Designing a minibinder against orotate phosphoribosyltransferase

How can a helical binder grip a loop that mixes exposed backbone, greasy side chains and positive charges? Polar groups need new partners when they give up water, while nonpolar groups need a close fit. Such a loop, together with a neighbouring helix, forms the site considered here on orotate phosphoribosyltransferase from Thermotoga sp.

Target: MIKEILEKTGALMEGHFILSSGKHSSRYVQCARLFEFPEYGDIVGEELAKLLRKYDVETVVGPAMGGVILSYVVARYLKARSLFAERENGVMKLRRGFFVRPGEKAAVVEDVVTTGGSVKEVIELLKEYGANVVCVGSIIDRSGGKVDFGVPFESLLKLDLPVYDPEDCPLCKQGIPAEKPGSRGLK

Starting 90-residue binder: QIVNWARRVKRQLEDLGREAREAKAAGDYDRLEDYEAEYFGLAARLLQVVEAMMREMERRYGGNYNPAQREAYEALQAMRALLRAILASQ

Predicted starting complex, target first:
Amino acid sequence: MIKEILEKTGALMEGHFILSSGKHSSRYVQCARLFEFPEYGDIVGEELAKLLRKYDVETVVGPAMGGVILSYVVARYLKARSLFAERENGVMKLRRGFFVRPGEKAAVVEDVVTTGGSVKEVIELLKEYGANVVCVGSIIDRSGGKVDFGVPFESLLKLDLPVYDPEDCPLCKQGIPAEKPGSRGLK
Amino acid sequence: QIVNWARRVKRQLEDLGREAREAKAAGDYDRLEDYEAEYFGLAARLLQVVEAMMREMERRYGGNYNPAQREAYEALQAMRALLRAILASQ
Repeated sequence: MIKEILEKTGALMEGHFILSSGKHSSRYVQCARLFEFPEYGDIVGEELAKLLRKYDVETVVGPAMGGVILSYVVARYLKARSLFAERENGVMKLRRGFFVRPGEKAAVVEDVVTTGGSVKEVIELLKEYGANVVCVGSIIDRSGGKVDFGVPFESLLKLDLPVYDPEDCPLCKQGIPAEKPGSRGLK
Repeated sequence: QIVNWARRVKRQLEDLGREAREAKAAGDYDRLEDYEAEYFGLAARLLQVVEAMMREMERRYGGNYNPAQREAYEALQAMRALLRAILASQ
């Protein structure tokens, strides 16, 4: 169900893609496209909330931008507060008068976890406030199991996203035309 | 936990104050307005939380604080005084 929704909305695409790094991949992920469709974004956020319900979350925090809408939907189904952290001059911060209380049980959510860097920064930020970060959630885990947040990490979908150098790309060798992810009409 | 929290939120207020002064010096009055609203809004919300924490400590301990509780209560007292001064300056 979740993978079908991601494919239907264009958040997950199969094909032959040229990434911004210049490397090639058979898959492309852009979870922002999921949230173009609030009904589907709501279904996905509810499913993530179900995975996090056991952690007794009081506040859900997402790093901007990918975690902003997701944190709201997840928090709504958990009956929690929703906040987001945003980067200013390279530093992850709570702005807009946001804060957390000492001991507050927080979940950190992200649409896609690759390295987990932004999530780790939010965890450290919340720890500076004395909050109790109880879990991490994501729609997609593409970390390959290589991330450890020091708390439970729940995800709806684990994906392998292969990356190839252009000279060694098996899709190029198969003669499949490469395209940029934003150029779906081009072949 | 309370002492570390008080230190962290105080730094948040100090950063906002600095950012407001920088925006004013640059003549960026839209950013100045945003930073000032954030600064005073945060101070007002924190004051409510600080006063609630102090009332809860008073109810729970009746002024009979061990050294750690006394340190936390004194940090809250200092924060309350700071927040009141900030709000009075507006």

All structures and changes in binding are computed predictions, not laboratory measurements. Each trial makes replacements in the parent sequence, meaning the best binder so far.

Trial 1. Is Q1A + R45L harmful or helpful? Binder Q1 grazes target P102. R45, on binder helix 2, lies against target F99 and hydrogen-bonds to the G97 backbone, but sits near the like-charged R81.

Result: Harmful, by prediction. No reliable pose emerges, so the cause is uncertain.

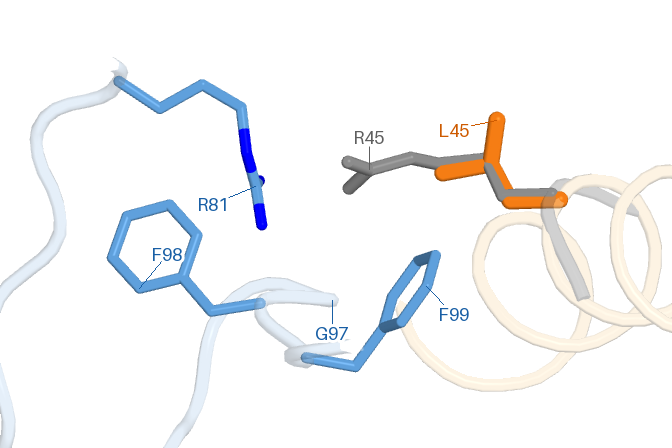
R45L near target R81, G97 and F99, with the old side chain gray, the new one orange and target residues blue. Throughout, dashed lines are the polar contacts of just the one model drawn; the text follows the consensus of the predictions, so the two can differ.

Trial 2. Might W5F + R8Y be expected to bind more poorly? On binder helix 1, W5 hydrogen-bonds to the target's V100 backbone and touches R101, P102 and Y129. Binder R8 forms a salt bridge with target E128.

Result: Yes, poorer binding is expected. The binder's placement is unsettled, but phenylalanine lacks tryptophan's hydrogen-bond donor and tyrosine lacks arginine's charge; either could matter.

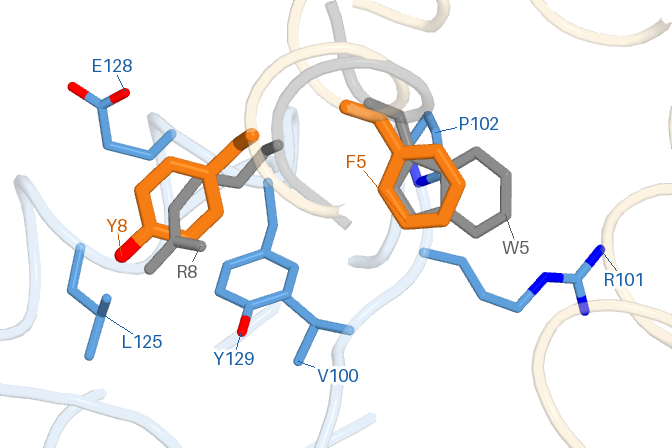
W5F + R8Y beside target V100, R101, P102, E128 and Y129.

Trial 3. Is Q1L + W5Y likely to gain or lose affinity? Binder Q1 is peripheral, whereas W5 rests among target R101, P102 and Y129.

Result: Likely to lose affinity. There is no dependable pose, but two setbacks involving W5 suggest that smaller aromatic rings substitute poorly.

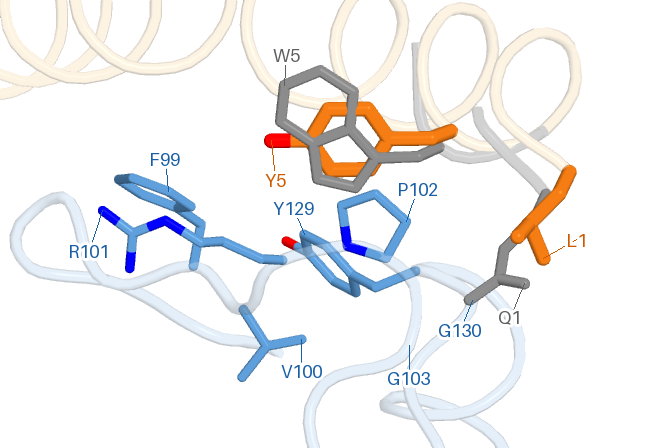
Q1L + W5Y laid onto the parent's pose, near target V100, P102 and Y129.

Trial 4. Does Q12L + L16S + L46M harm or help? Binder Q12 hydrogen-bonds to target Y129 and the L94 and F98 backbones. Binder L16 brushes target R95, and L46 meets target F99.

Result: It is predicted to harm binding. Leucine cannot make Q12's side-chain hydrogen bonds, although three replacements and an unresolved pose leave the cause open.

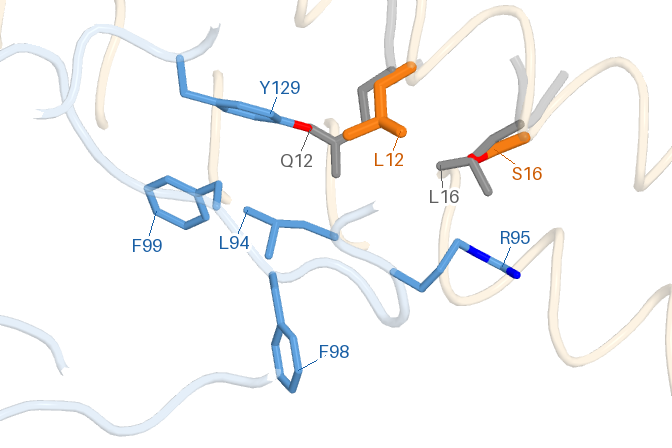
Q12L + L16S near target L94, R95, F98 and Y129.

Trial 5. Might R8V + Y35L be expected to bind more poorly? Binder R8 touches target Y129 and pairs with E128, while Y35, on binder helix 2, skims target E88 and R95.

Result: No; it is predicted to bind better, and it becomes the parent sequence. V8 still contacts target E128 and Y129, and L35 grazes R95. Binder N4 gains a hydrogen bond to the target's E128 backbone, while the salt bridges from binder positions 8 and 11 disappear, as does Q12's bond to target L94. Compact valine may let helix 1 settle better, though Y35L could contribute.

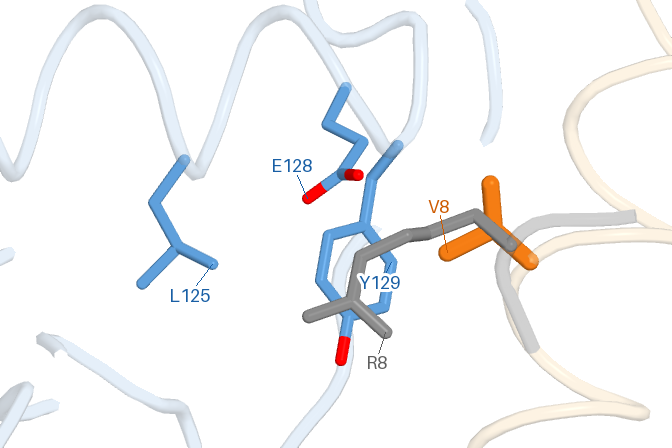
R8V beside target L125, E128 and Y129.

Trial 6. Would I2M + V8N + V49D be expected to gain or lose affinity? Binder I2 just reaches target P102, V8 contacts target E128 and Y129, and V49 leans on target F99 and R101.

Result: Likely to lose a great deal. No clear pose is found; polar side chains plausibly suit the two valine sites poorly.

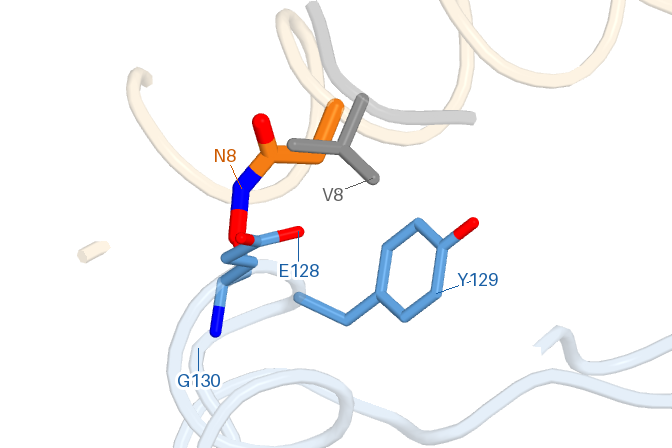
V8N near target E128, Y129 and G130.

Trial 7. Is L16E + L35Q + R45F harmful or helpful? Both binder leucines lightly touch target R95, and binder R45 contacts target G97 and F99.

Result: Very harmful, according to the prediction. The ring may crowd the target loop, or losing the leucines may unsettle the binder, but no trustworthy pose is available to decide.

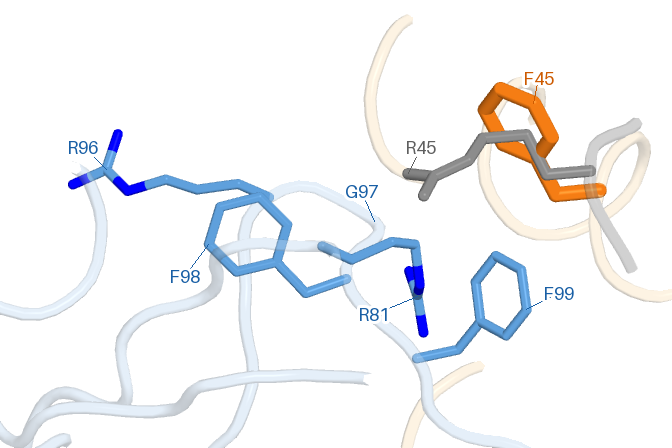
R45F near target R81, G97 and F99.

Trial 8. Should poorer binding be expected from E38I + L42A? Binder E38 forms a salt bridge with target R95 and hydrogen-bonds to the R96 backbone. Binder L42 covers target G97 and F99.

Result: Yes, far poorer binding is expected. The pose is uncertain, but isoleucine cannot make those polar contacts and alanine offers less packing surface, so both may contribute to the predicted loss.

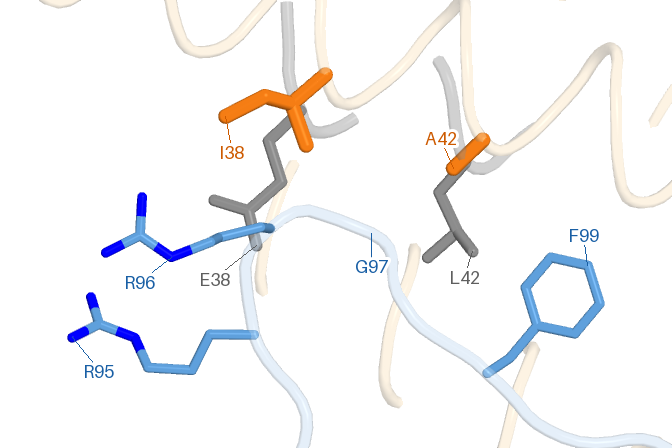
E38I + L42A beside target R95, R96, G97 and F99.

Trial 9. Is R45G + A52E likely to gain or lose affinity? Binder R45 bonds to the target's G97 backbone close to R81, while A52, further along helix 2, has no consistent partner.

Result: Likely to gain affinity, and both replacements are carried forward. G45 scarcely reaches target F99, and E52 forms a salt bridge with target R101. Relief of charge repulsion, the new ion pair, or both may outweigh the lost hydrogen bond.

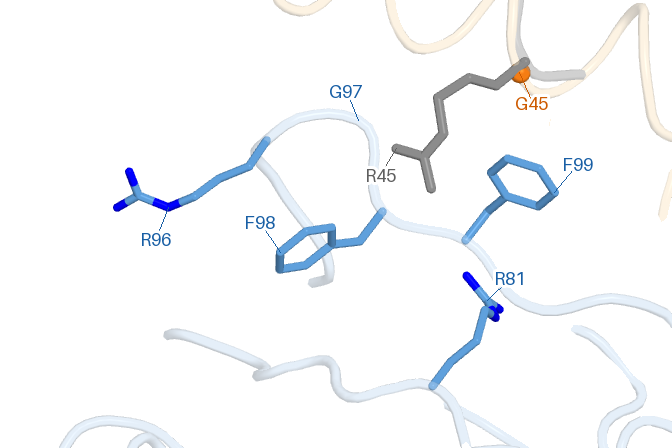
R45G near target R81, G97 and F99.

Trial 10. Is Q1S + L16V + Q48E harmful or helpful? Binder Q1 and L16 brush target P102 and R95 respectively, and binder Q48 makes no lasting contact.

Result: Helpful, by prediction, giving a new parent sequence. S1 and V16 keep the same faint contacts and E48 gains none, so the contacts do not explain the improvement.

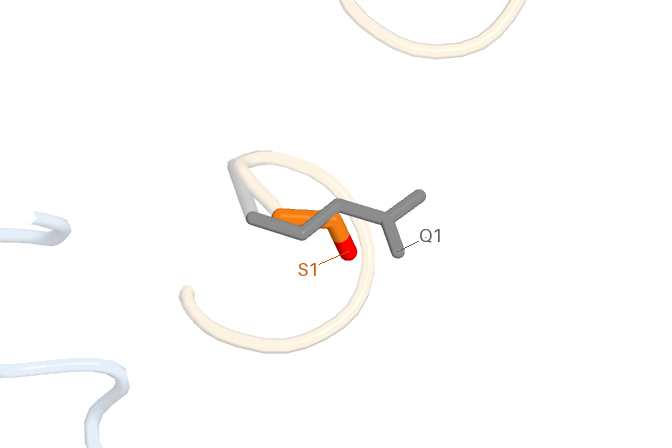
Q1S, with no target residue close enough to draw.

Trial 11. Might Q12E + G45R be expected to bind more poorly? In this parent, Q12 hydrogen-bonds to target Y129, the F98 backbone and, once again, the L94 backbone. Binder G45 grazes target F99.

Result: Yes, much poorer binding is expected. E12 trades those bonds for a salt bridge with target K93. R45 regains its old contacts, along with its proximity to target R81. Lost hydrogen bonds and renewed repulsion could both contribute.

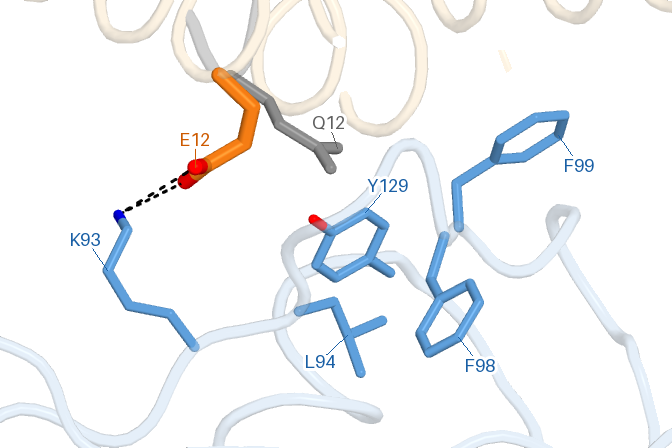
Q12E near target K93, L94, F98 and Y129.

Trial 12. Would Q12K + L42M be expected to gain or lose affinity? Binder Q12 links the target loop with Y129, and binder L42 lies over target G97 and F99.

Result: Likely to lose affinity. M42 keeps leucine's partners. K12 pairs with target E128 and still touches Y129, but glutamine's hydrogen bonds vanish. Binder N4 also loses its bond to E128, and V8 its contact with Y129, suggesting that lysine disturbs the seating of helix 1.

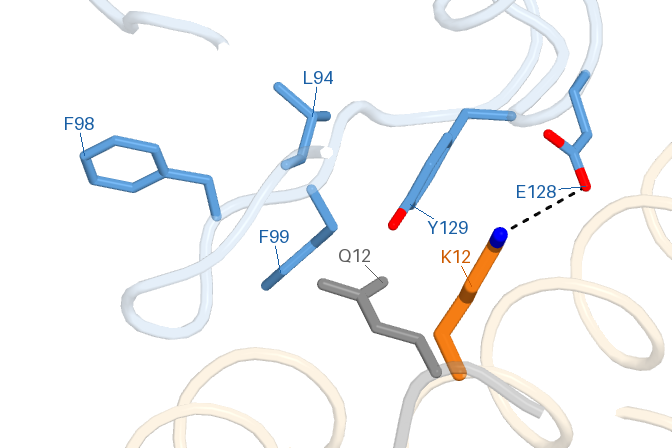
Q12K near target L94, F98, E128 and Y129.

Trial 13. Does L42M + G45L harm or help? Binder L42 rests on target G97 and F99, while G45 hardly meets that ring.

Result: Considerable harm is predicted. M42 retains both partners and L45 lies against F99, so lost contacts are not the explanation. Bulk at position 45 may be unwelcome, but methionine's effect is not isolated.

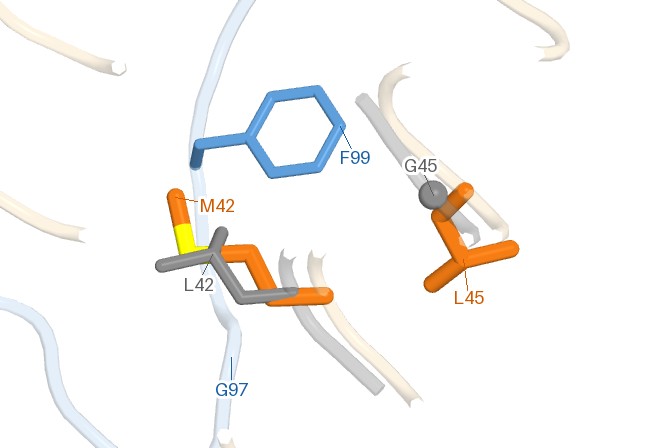
L42M + G45L beside target G97 and F99.

Trial 14. Might L46T + V49I be expected to bind more poorly? Both binder residues contact target F99, and V49 also meets target R101.

Result: Yes, binding is predicted to be far poorer. Without a reliable pose, one can only infer that this patch is sensitive to side-chain shape or polarity.

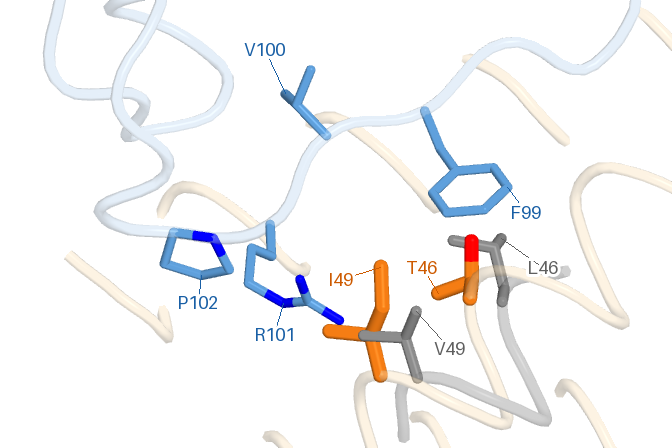
L46T + V49I near target F99, V100, R101 and P102.

Trial 15. Is W5L + L42M + M53R likely to gain or lose affinity? Binder W5 bonds to the target's V100 backbone and touches F99, R101 and P102. Binder L42 covers target G97 and F99, and M53 meets target P102.

Result: Likely to lose heavily, with no settled pose. Removing the indole ring and adding positive charge near target R101 are plausible causes.

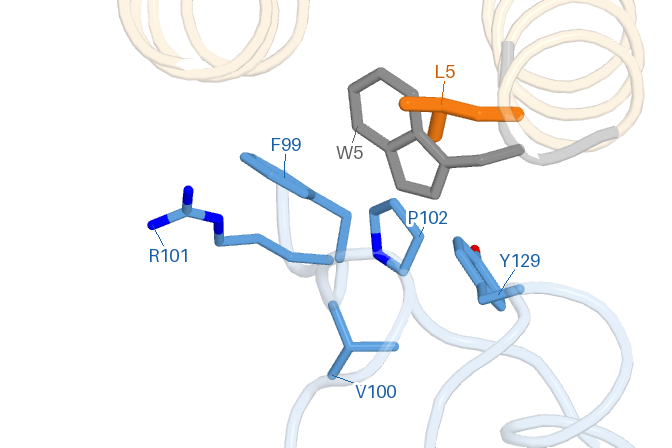
W5L laid onto the parent's pose, near target F99, V100, R101 and P102.

Trial 16. Is V9L + Q12F + E38Q harmful or helpful? Binder V9 touches target Y129, Q12 bonds to target L94, F98 and Y129, and E38 engages target R95 and R96.

Result: Very harmful, the prediction suggests. The binder cannot be placed reliably; crowding at Y129, missing hydrogen bonds and a lost salt bridge are all candidates.

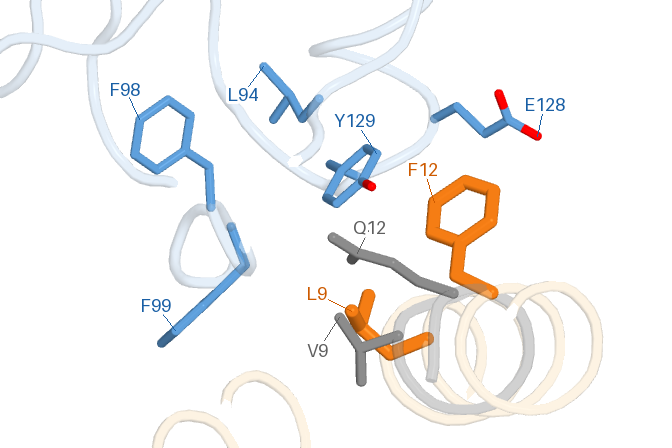
V9L + Q12F near target L94, F98 and Y129.

The best design comes from trial 10 and is predicted to bind far better than the start. It carries Q1S + R8V + L16V + Y35L + R45G + Q48E + A52E.

Final binder: SIVNWARVVKRQLEDVGREAREAKAAGDYDRLEDLEAEYFGLAAGLLEVVEEMMREMERRYGGNYNPAQREAYEALQAMRALLRAILASQ

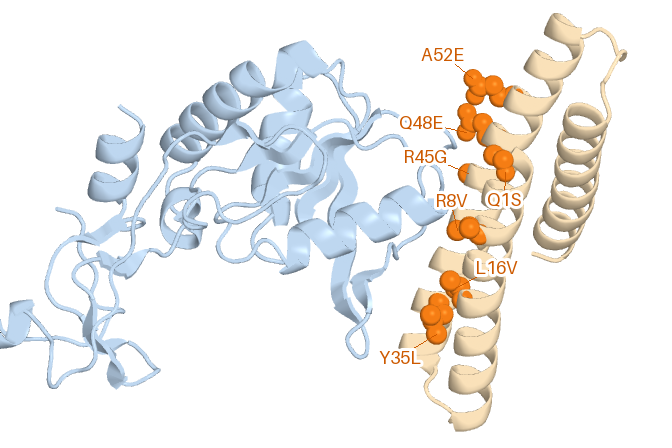
The final complex, with the target pale blue, the binder pale orange and side chains that differ from the start as orange spheres.

The predictions favor a binder that combines hydrogen bonds to the target backbone with closely fitted nonpolar contacts. On helix 1, that means tryptophan at 5 for target V100, neutral glutamine at 12 for target L94, F98 and Y129, asparagine at 4 for target E128, and compact valines at 8 and 9 against Y129. On helix 2, L42, L46 and V49 surround target F99, and M53 covers target P102. Binder glutamates at 19, 38 and 52 complement target R95 and R101.

The predictions disfavor variants that replace W5 or Q12, reshape or add polarity to the patch on target F99, or put a bulky or positive residue at binder position 45. Because the replacements come in groups, each preference for a single position remains an inference.